# Editing a minibinder against an EF-Tu-like domain

A phenylalanine sits on a strand of our target, an EF-Tu-like domain-containing protein from Bacillota. It shares the binding site with small hydrophobic residues, an aspartate and a loop rich in lysine and arginine.

Target: MGLFGKSKKEKEAEYMERINVPQCLQQDFIMKVGGVFAIAGNGTVVAGRIESGMCRVGETAFILQNGTALETVITGIDLRTKERKPNRAAYATEQVGIALRGVSKEQVQPGAVLAIKNGGKYEMQS

Starting 65-residue minibinder: MKIELKLDGKWKEYKATLVDDGEYLRVAFPPDGDPSNVFDADAKVLSDKTVELINGTIVPYRIVD

The two are predicted to dock like this:
């Protein structure tokens, strides 16, 4: 039990090493919605664990449920743990809250899937 | 602790915790809603009077002593 063995930067770097960013860049973003919240000032926030891929603030995403797709835009990403500083992107395995534009809490059911079909897009277009 | 955020022209009270050495307020939403639907959302502290919500909106805050 070392009280001074690791800095915040070292702990964050170790956390990021466990995330497979190269794999995430090649996969479509998939997150199963576990919870849906109306958050004052932020709008609707969907919570879950990212199963594959990555997402960024500003991306168009689709809420897939009951054979339908509801288009939205990611306006913010909240990381549930602070093992790294928040940025405008999140990756597979991370537990997040994702703020969505133009979607009410009632329009999203638990068990829905938030998806972005652009697994190779970031590598080819930016 | 308890804080107030100014939303839609009105001050509203929320439960909050300072996290990440005070860089963020972790605010519980909703303050008066269904207990099974509470979500903690981080608001970035920008000054002693303002925070940035996760969607980028900047609002006034104050601590309720």
């Amino acid at each position: 039990m070392g009280l001074f063995g690791k800095s915040k930067k070292e702990k964050e770097a170790e956390y990021m090493e466990r995330i497979n960013v190269p794999q995430c860049l090649q996969q479509d973003f998939i997150m199963k919605v576990g919870g849906v919240f109306a958050i004052a000032g932020n709008g609707t926030v969907v919570a879950g664990r990212i199963e594959s891929g990555m997402c960024r603030v500003g991306e168009t995403a689709f809420i897939l449920q009951n054979g339908t797709a509801l288009e939205t835009v990611i306006t913010g990403i909240d990381l549930r743990t602070k093992e790294r500083k928040p940025n405008r992107a999140a990756y597979a395995t991370e537990q997040v809250g994702i703020a969505l534009r133009g979607v009410s809490k009632e329009q999203v059911q638990p068990g829905a899937v938030l998806a972005i079909k652009n697994g190779g897009k970031y590598e080819m277009q930016s | 602790m308890k804080i107030e955020l100014k939303l839609d022209g009105k001050w509203k009270e929320y439960k909050a915790t300072l996290v990440d050495d005070g860089e963020y307020l972790r605010v519980a939403f909703p303050p008066d809603g269904d207990p099974s639907n509470v979500f903690d959302a981080d608001a970035k502290v920008l000054s002693d009077k303002t925070v940035e919500l996760i969607n980028g909106t900047i609002v006034p805050y104050r601590i309720v002593d």

The structures and binding effects below, however plausible, are computed rather than measured. Each variant is made from and compared with the working design, the best so far. Residues belong to the binder unless marked as the target's.

## Variant 1

Problem: Val38 grazes target Phe37, and Thr57 grazes target Gly41. What is the predicted effect of p.Val38Ser/p.Thr57Glu on binding?

Solution: Negative. No reliable pose emerges, and such light contacts don't explain why. The starting sequence remains the working design.

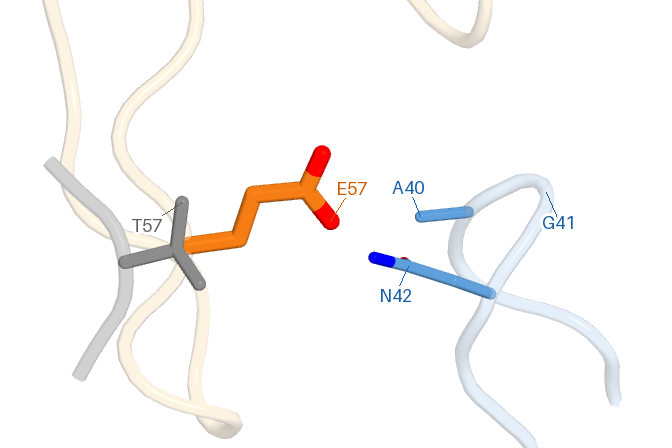
Edit p.Thr57Glu, old side chain gray and new orange, with target Ala40, Gly41 and Asn42 in blue. Only one of the repeated predictions is pictured each time, with dashes for its possible hydrogen bonds; some don't hold up in repeat predictions, and the text doesn't count them.

## Variant 2

Problem: Asn37 brushes target Phe37, while loop residue Ile54 rests against target Asn42, Asp78 and Ala99. Is p.Asn37Ser/p.Ile54Glu neutral for binding?

Solution: No, it's predicted to be detrimental. The pose becomes uncertain, perhaps because target Asp78 repels the glutamate.

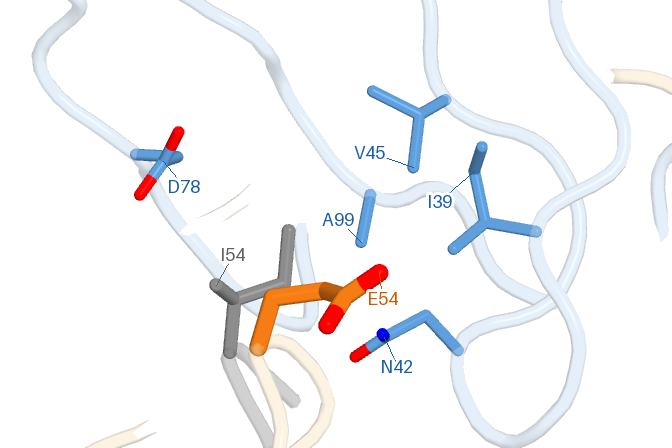
Edit p.Ile54Glu, laid onto the earlier pose, with target Ile39, Asn42, Val45, Asp78 and Ala99.

## Variant 3

Problem: Loop residue Asn55 hydrogen-bonds to target Gly41 and Asn42 and touches target Thr75. Does p.Asn55His reduce binding?

Solution: Yes, predicted binding falls sharply. The binder cannot be placed reliably; histidine's ring may not fit where the small amide reaches the target's backbone.

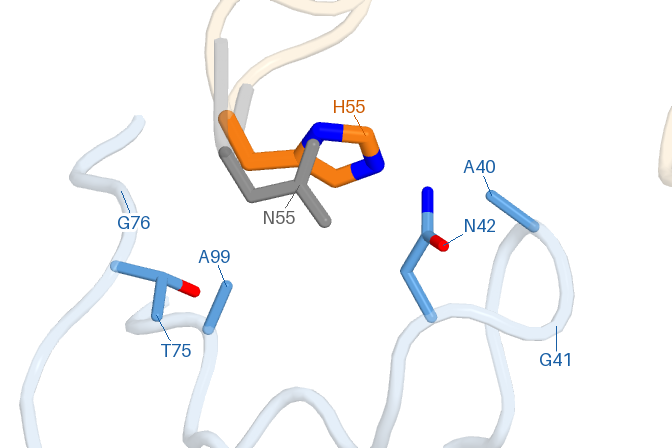
Edit p.Asn55His with target Ala40, Gly41, Asn42, Thr75, Gly76 and Ala99.

## Variant 4

Problem: Loop residue Asp32 has no lasting target contact. Does p.Asp32Asn reduce affinity?

Solution: No, predicted affinity rises greatly, and the edit joins the working design. Asn32 hydrogen-bonds to the backbone of target Ala38 through both backbone and side chain, and touches target Lys105. Nearby Pro31 now meets target Phe37. The likely reason is that an amide can donate a hydrogen bond, which a carboxylate cannot.

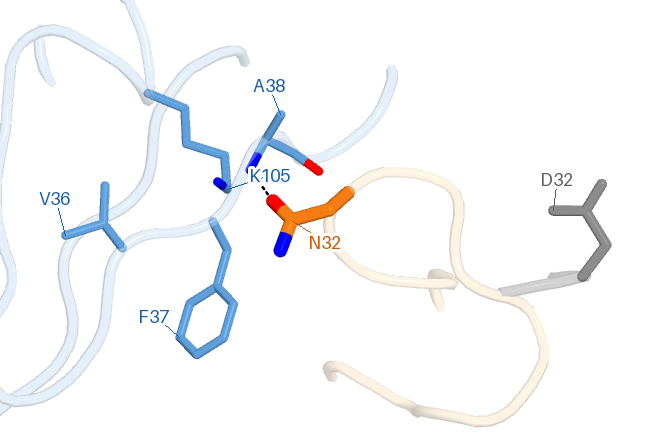
Edit p.Asp32Asn, the old binder laid onto the new pose, with target Val36, Phe37, Ala38 and Lys105.

## Variant 5

Problem: Glu23 forms a salt bridge with target Lys8, and Asn55 hydrogen-bonds to the backbone of target Gly41 and Asn42. Does p.Glu23Gln/p.Asn55Ser weaken or strengthen binding?

Solution: It greatly weakens predicted binding, leaving no trustworthy pose. Glutamine lacks the charge and serine may lack the reach, so either could be responsible.

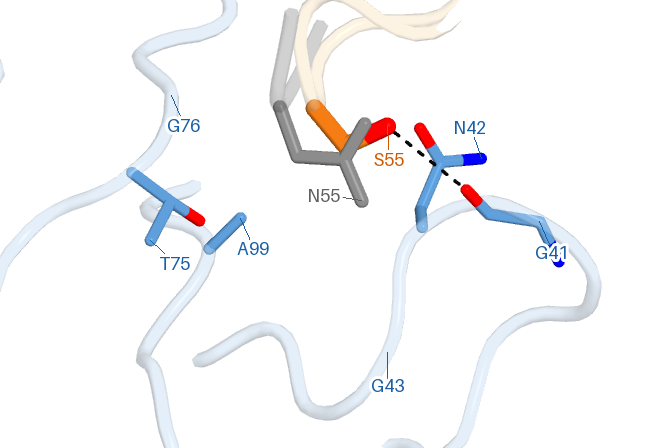
Edit p.Asn55Ser with target Gly41, Asn42, Gly43, Thr75, Gly76 and Ala99.

## Variant 6

Problem: Strand residue Phe39 lies against target Phe37, Ile39, Val45 and Arg80, and Ile54 against target Asn42, Asp78 and Ala99. What is the effect of p.Phe39Tyr/p.Ile54Phe on binding?

Solution: Strongly positive in the prediction, and both edits join the working design. Tyr39 keeps its packing and adds a hydrogen bond to target Asp78. Phe54 extends to target Val45, Gly76 and Ile77, probably covering that strand surface better. The credit cannot be divided.

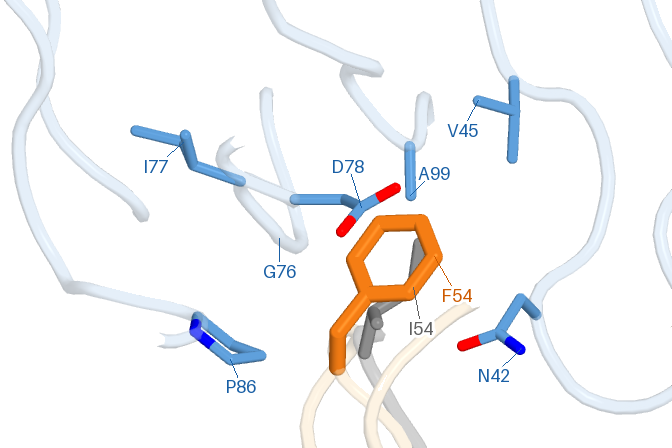
Edit p.Ile54Phe with target Asn42, Val45, Gly76, Ile77, Asp78, Pro86 and Ala99.

## Variant 7

Problem: Asn32 bonds to target Ala38, and Phe54 covers the patch around target Val45. Is p.Asn32Asp/p.Phe54Ile neutral for binding?

Solution: No, it's predicted to be highly detrimental. Asp32 disengages, and Ile54 misses target Val45 and Ala99. Tyr39 apparently cannot sustain the gains alone.

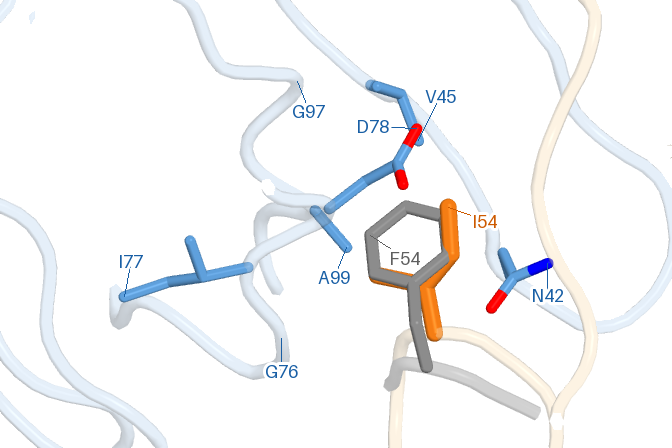
Edit p.Phe54Ile with target Asn42, Val45, Gly76, Ile77, Asp78, Gly97 and Ala99.

## Variant 8

Problem: Strand residue Tyr24 leans on target Lys85. Does p.Tyr24Glu reduce binding?

Solution: Yes, modelled binding drops steeply. Glu24 forms a salt bridge with target Lys82, but that seems a poor substitute for tyrosine lying against a lysine.

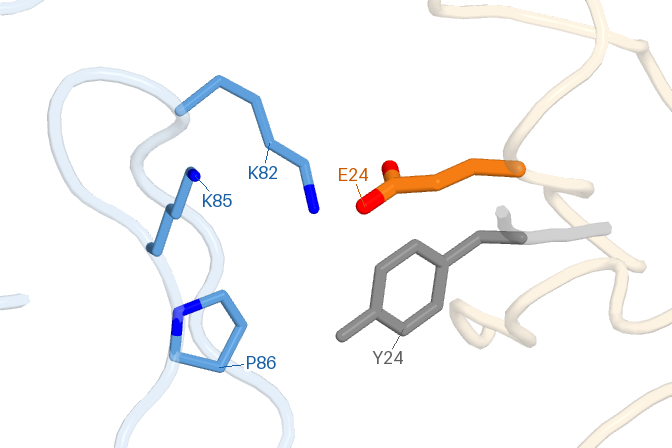
Edit p.Tyr24Glu with target Lys82, Lys85 and Pro86.

## Variant 9

Problem: Strand residue Arg26 touches target Lys82, close to its positive charge and that of target Lys85. Does p.Arg26Asp reduce affinity?

Solution: Yes, predicted affinity decreases. Despite its complementary charge, Asp26 makes no lasting contact, probably because it is too short.

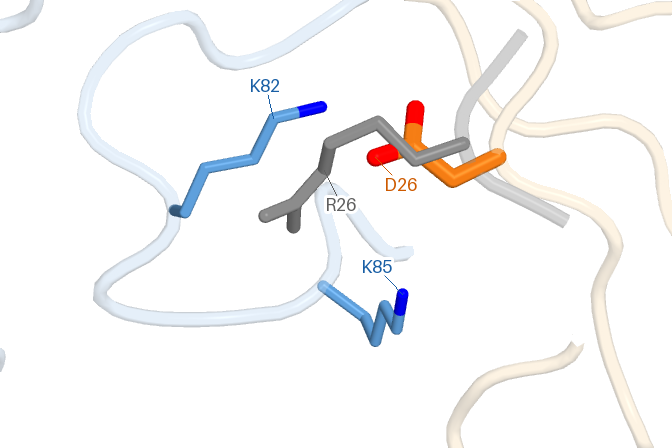
Edit p.Arg26Asp with target Lys82 and Lys85.

## Variant 10

Problem: Threonine offers an uncharged alternative to Arg26 beside target Lys82 and Lys85. Does p.Arg26Thr weaken or strengthen binding?

Solution: It greatly weakens computed binding. Thr26 loses touch with the target, and Asn32 loses its backbone-to-backbone bond with target Ala38. Arginine's packing may outweigh its charge repulsion.

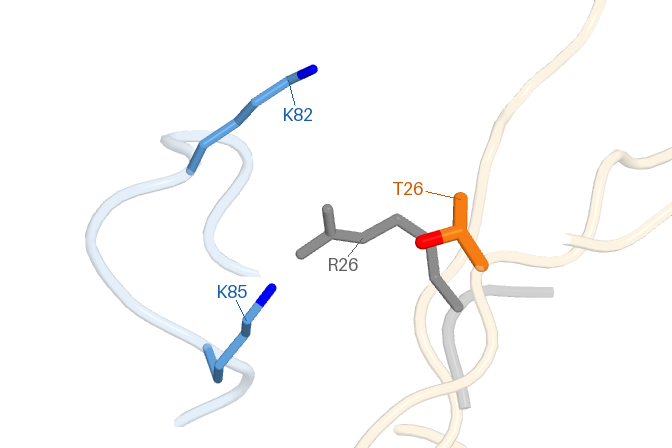
Edit p.Arg26Thr with target Lys82 and Lys85.

## Variant 11

Problem: Strand residue Asp42 forms salt bridges with target Lys82 and Lys85. What is the predicted effect of p.Asp42Gln on binding?

Solution: Negative. Gln42 touches target Pro86 and its backbone bonds to target Asp78, which apparently fails to repay the lost charge pairing.

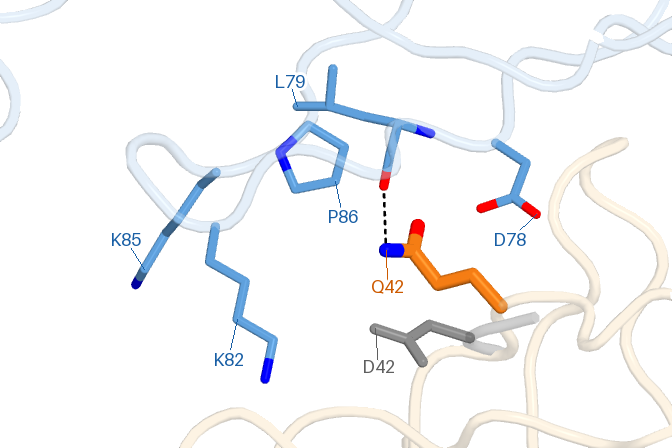
Edit p.Asp42Gln with target Asp78, Leu79, Lys82, Lys85 and Pro86.

## Variant 12

Problem: Leu18 makes no consistent target contact, while Phe54 spans target Asn42, Val45, Gly76 to Asp78, and Ala99. Is p.Leu18Arg/p.Phe54Ile neutral for binding?

Solution: No, it's expected to be very detrimental. Arg18 stays unengaged, and Ile54 retains only target Asn42 and Asp78. The missing ring is the likelier cause, though Arg18 could disturb the fold.

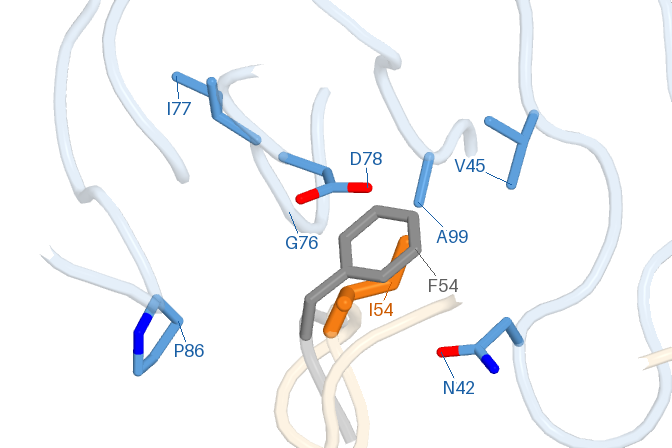
Edit p.Phe54Ile with target Asn42, Val45, Gly76, Ile77, Asp78, Pro86 and Ala99.

## Variant 13

Problem: Loop residue Pro31 rests on target Phe37, and Ala41 skims target Asp78 and Lys82. Does p.Pro31Leu/p.Ala41Arg reduce binding?

Solution: Yes, predicted binding falls sharply. Leu31 adds target Ile39, and Arg41 pairs with target Asp78 but approaches the positive target Arg84. That repulsion, or losing proline's rigidity, may outweigh the additions.

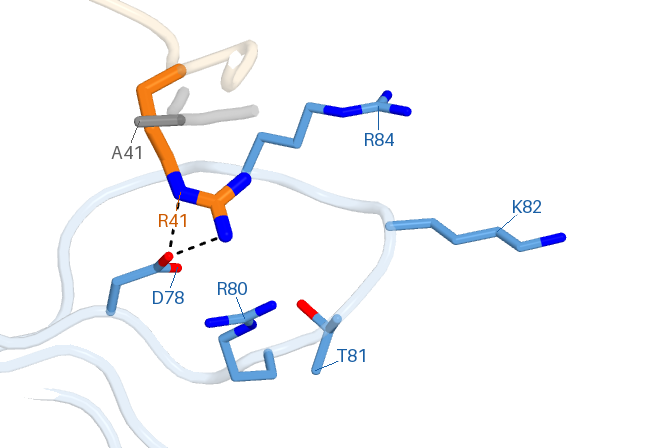
Edit p.Ala41Arg with target Asp78, Arg80, Thr81, Lys82 and Arg84.

## Variant 14

Problem: Asn32 bonds to target Ala38, and Leu53 lies against target Gly41 and Asn42. Does p.Asn32Ser/p.Leu53Met reduce affinity?

Solution: Yes, modelled affinity decreases greatly. Met53 keeps leucine's partners while Ser32 disengages, suggesting that serine is too short to replace the amide.

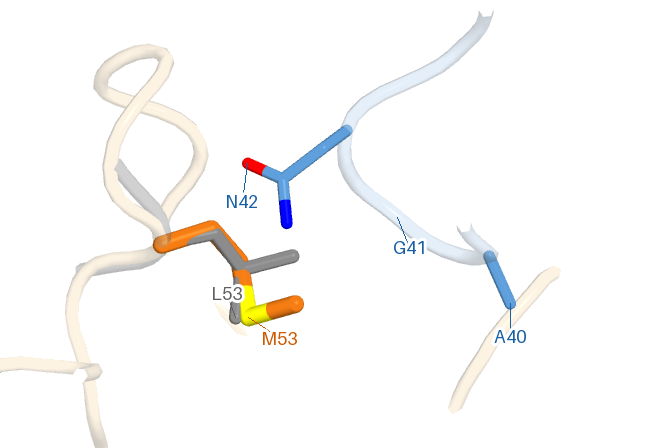
Edit p.Leu53Met with target Ala40, Gly41 and Asn42.

## Variant 15

Problem: Tyr24 touches target Lys85, and Phe29, on the same strand, covers target Ile39 and Ala40. Does p.Tyr24Phe/p.Phe29Asn weaken or strengthen binding?

Solution: It greatly weakens predicted binding. The pose shifts, Phe24 only grazes target Lys85 and Pro86, and Asn29 keeps just target Ile39. Losing either the hydroxyl or the hydrophobic cover could matter.

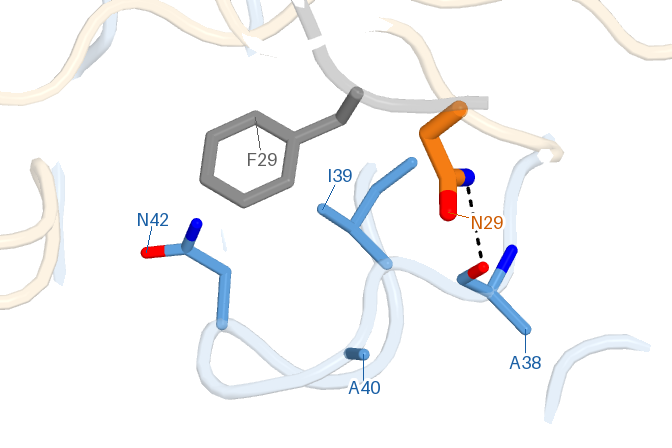
Edit p.Phe29Asn with target Ala38, Ile39, Ala40 and Asn42.

## Variant 16

Problem: Asp20 pairs with target Lys8, while Tyr39 covers target Phe37, Ile39, Val45 and Arg80 and bonds to target Asp78. What is the effect of p.Asp20Gln/p.Tyr39Asn on binding?

Solution: Strongly negative, as computed. Gln20 trades the salt bridge for a bond to the backbone of target Arg84. Asn39 reaches only target Phe37, probably leaving the hydrophobic patch poorly covered.

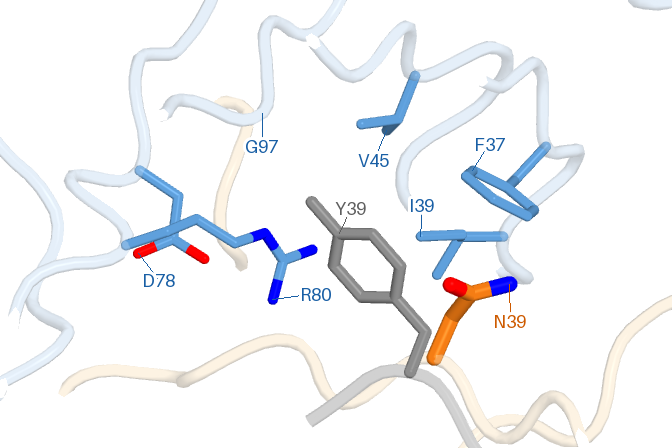
Edit p.Tyr39Asn with target Phe37, Ile39, Val45, Asp78, Arg80 and Gly97.

## Variant 17

Problem: Tyr14 brushes target Ala40, and Ala41 skims target Asp78 and Lys82. Is p.Tyr14Ile/p.Ala41Leu neutral for binding?

Solution: No, it's predicted to be highly detrimental. Ile14 loses contact, while Leu41 meets target Ile39 and Asp78. Arg26 and Phe29 lose packing, as they do in the Arg41 variant, so bulk at position 41 may crowd them.

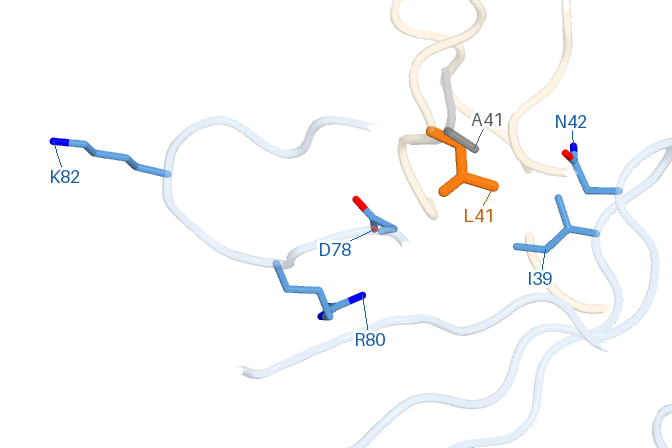
Edit p.Ala41Leu with target Ile39, Asn42, Asp78, Arg80 and Lys82.

## What this target wants

The best design is variant 6, carrying p.Asp32Asn/p.Phe39Tyr/p.Ile54Phe. Its interface is modelled with confidence, and it is predicted to bind far better than the start.

Final sequence: MKIELKLDGKWKEYKATLVDDGEYLRVAFPPNGDPSNVYDADAKVLSDKTVELFNGTIVPYRIVD

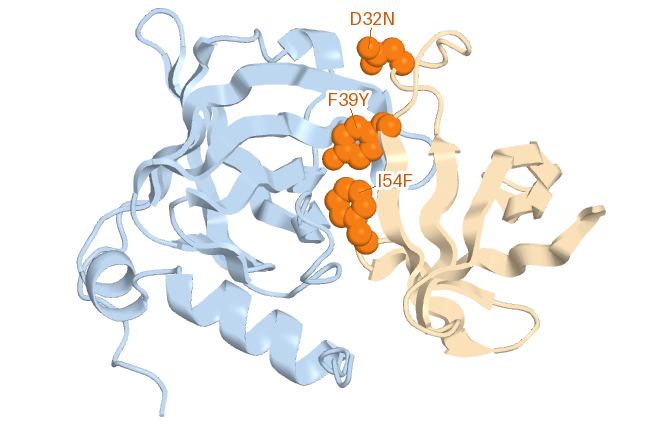
The final complex, target pale blue and binder pale orange, with side chains that differ from the start as orange spheres.

The predictions favor aromatic side chains over the target's strands: Phe54 across target Val45, Ile77 and Ala99, and Tyr39 against target Phe37 and Ile39, with a hydrogen bond to target Asp78. They also favor asparagines at loop positions 32 and 55 that bond to the target's backbone, both supported by single edits. Facing target Lys82 and Lys85, they prefer Tyr24 and the long Arg26 for packing, with Asp42 supplying negative charge.

They argue against short side chains at 26, glutamate at 24 and neutralizing 42. Less certainly, because the evidence comes from paired edits, they also disfavor bulk at 41 and removing the rings at 29, 39 or 54.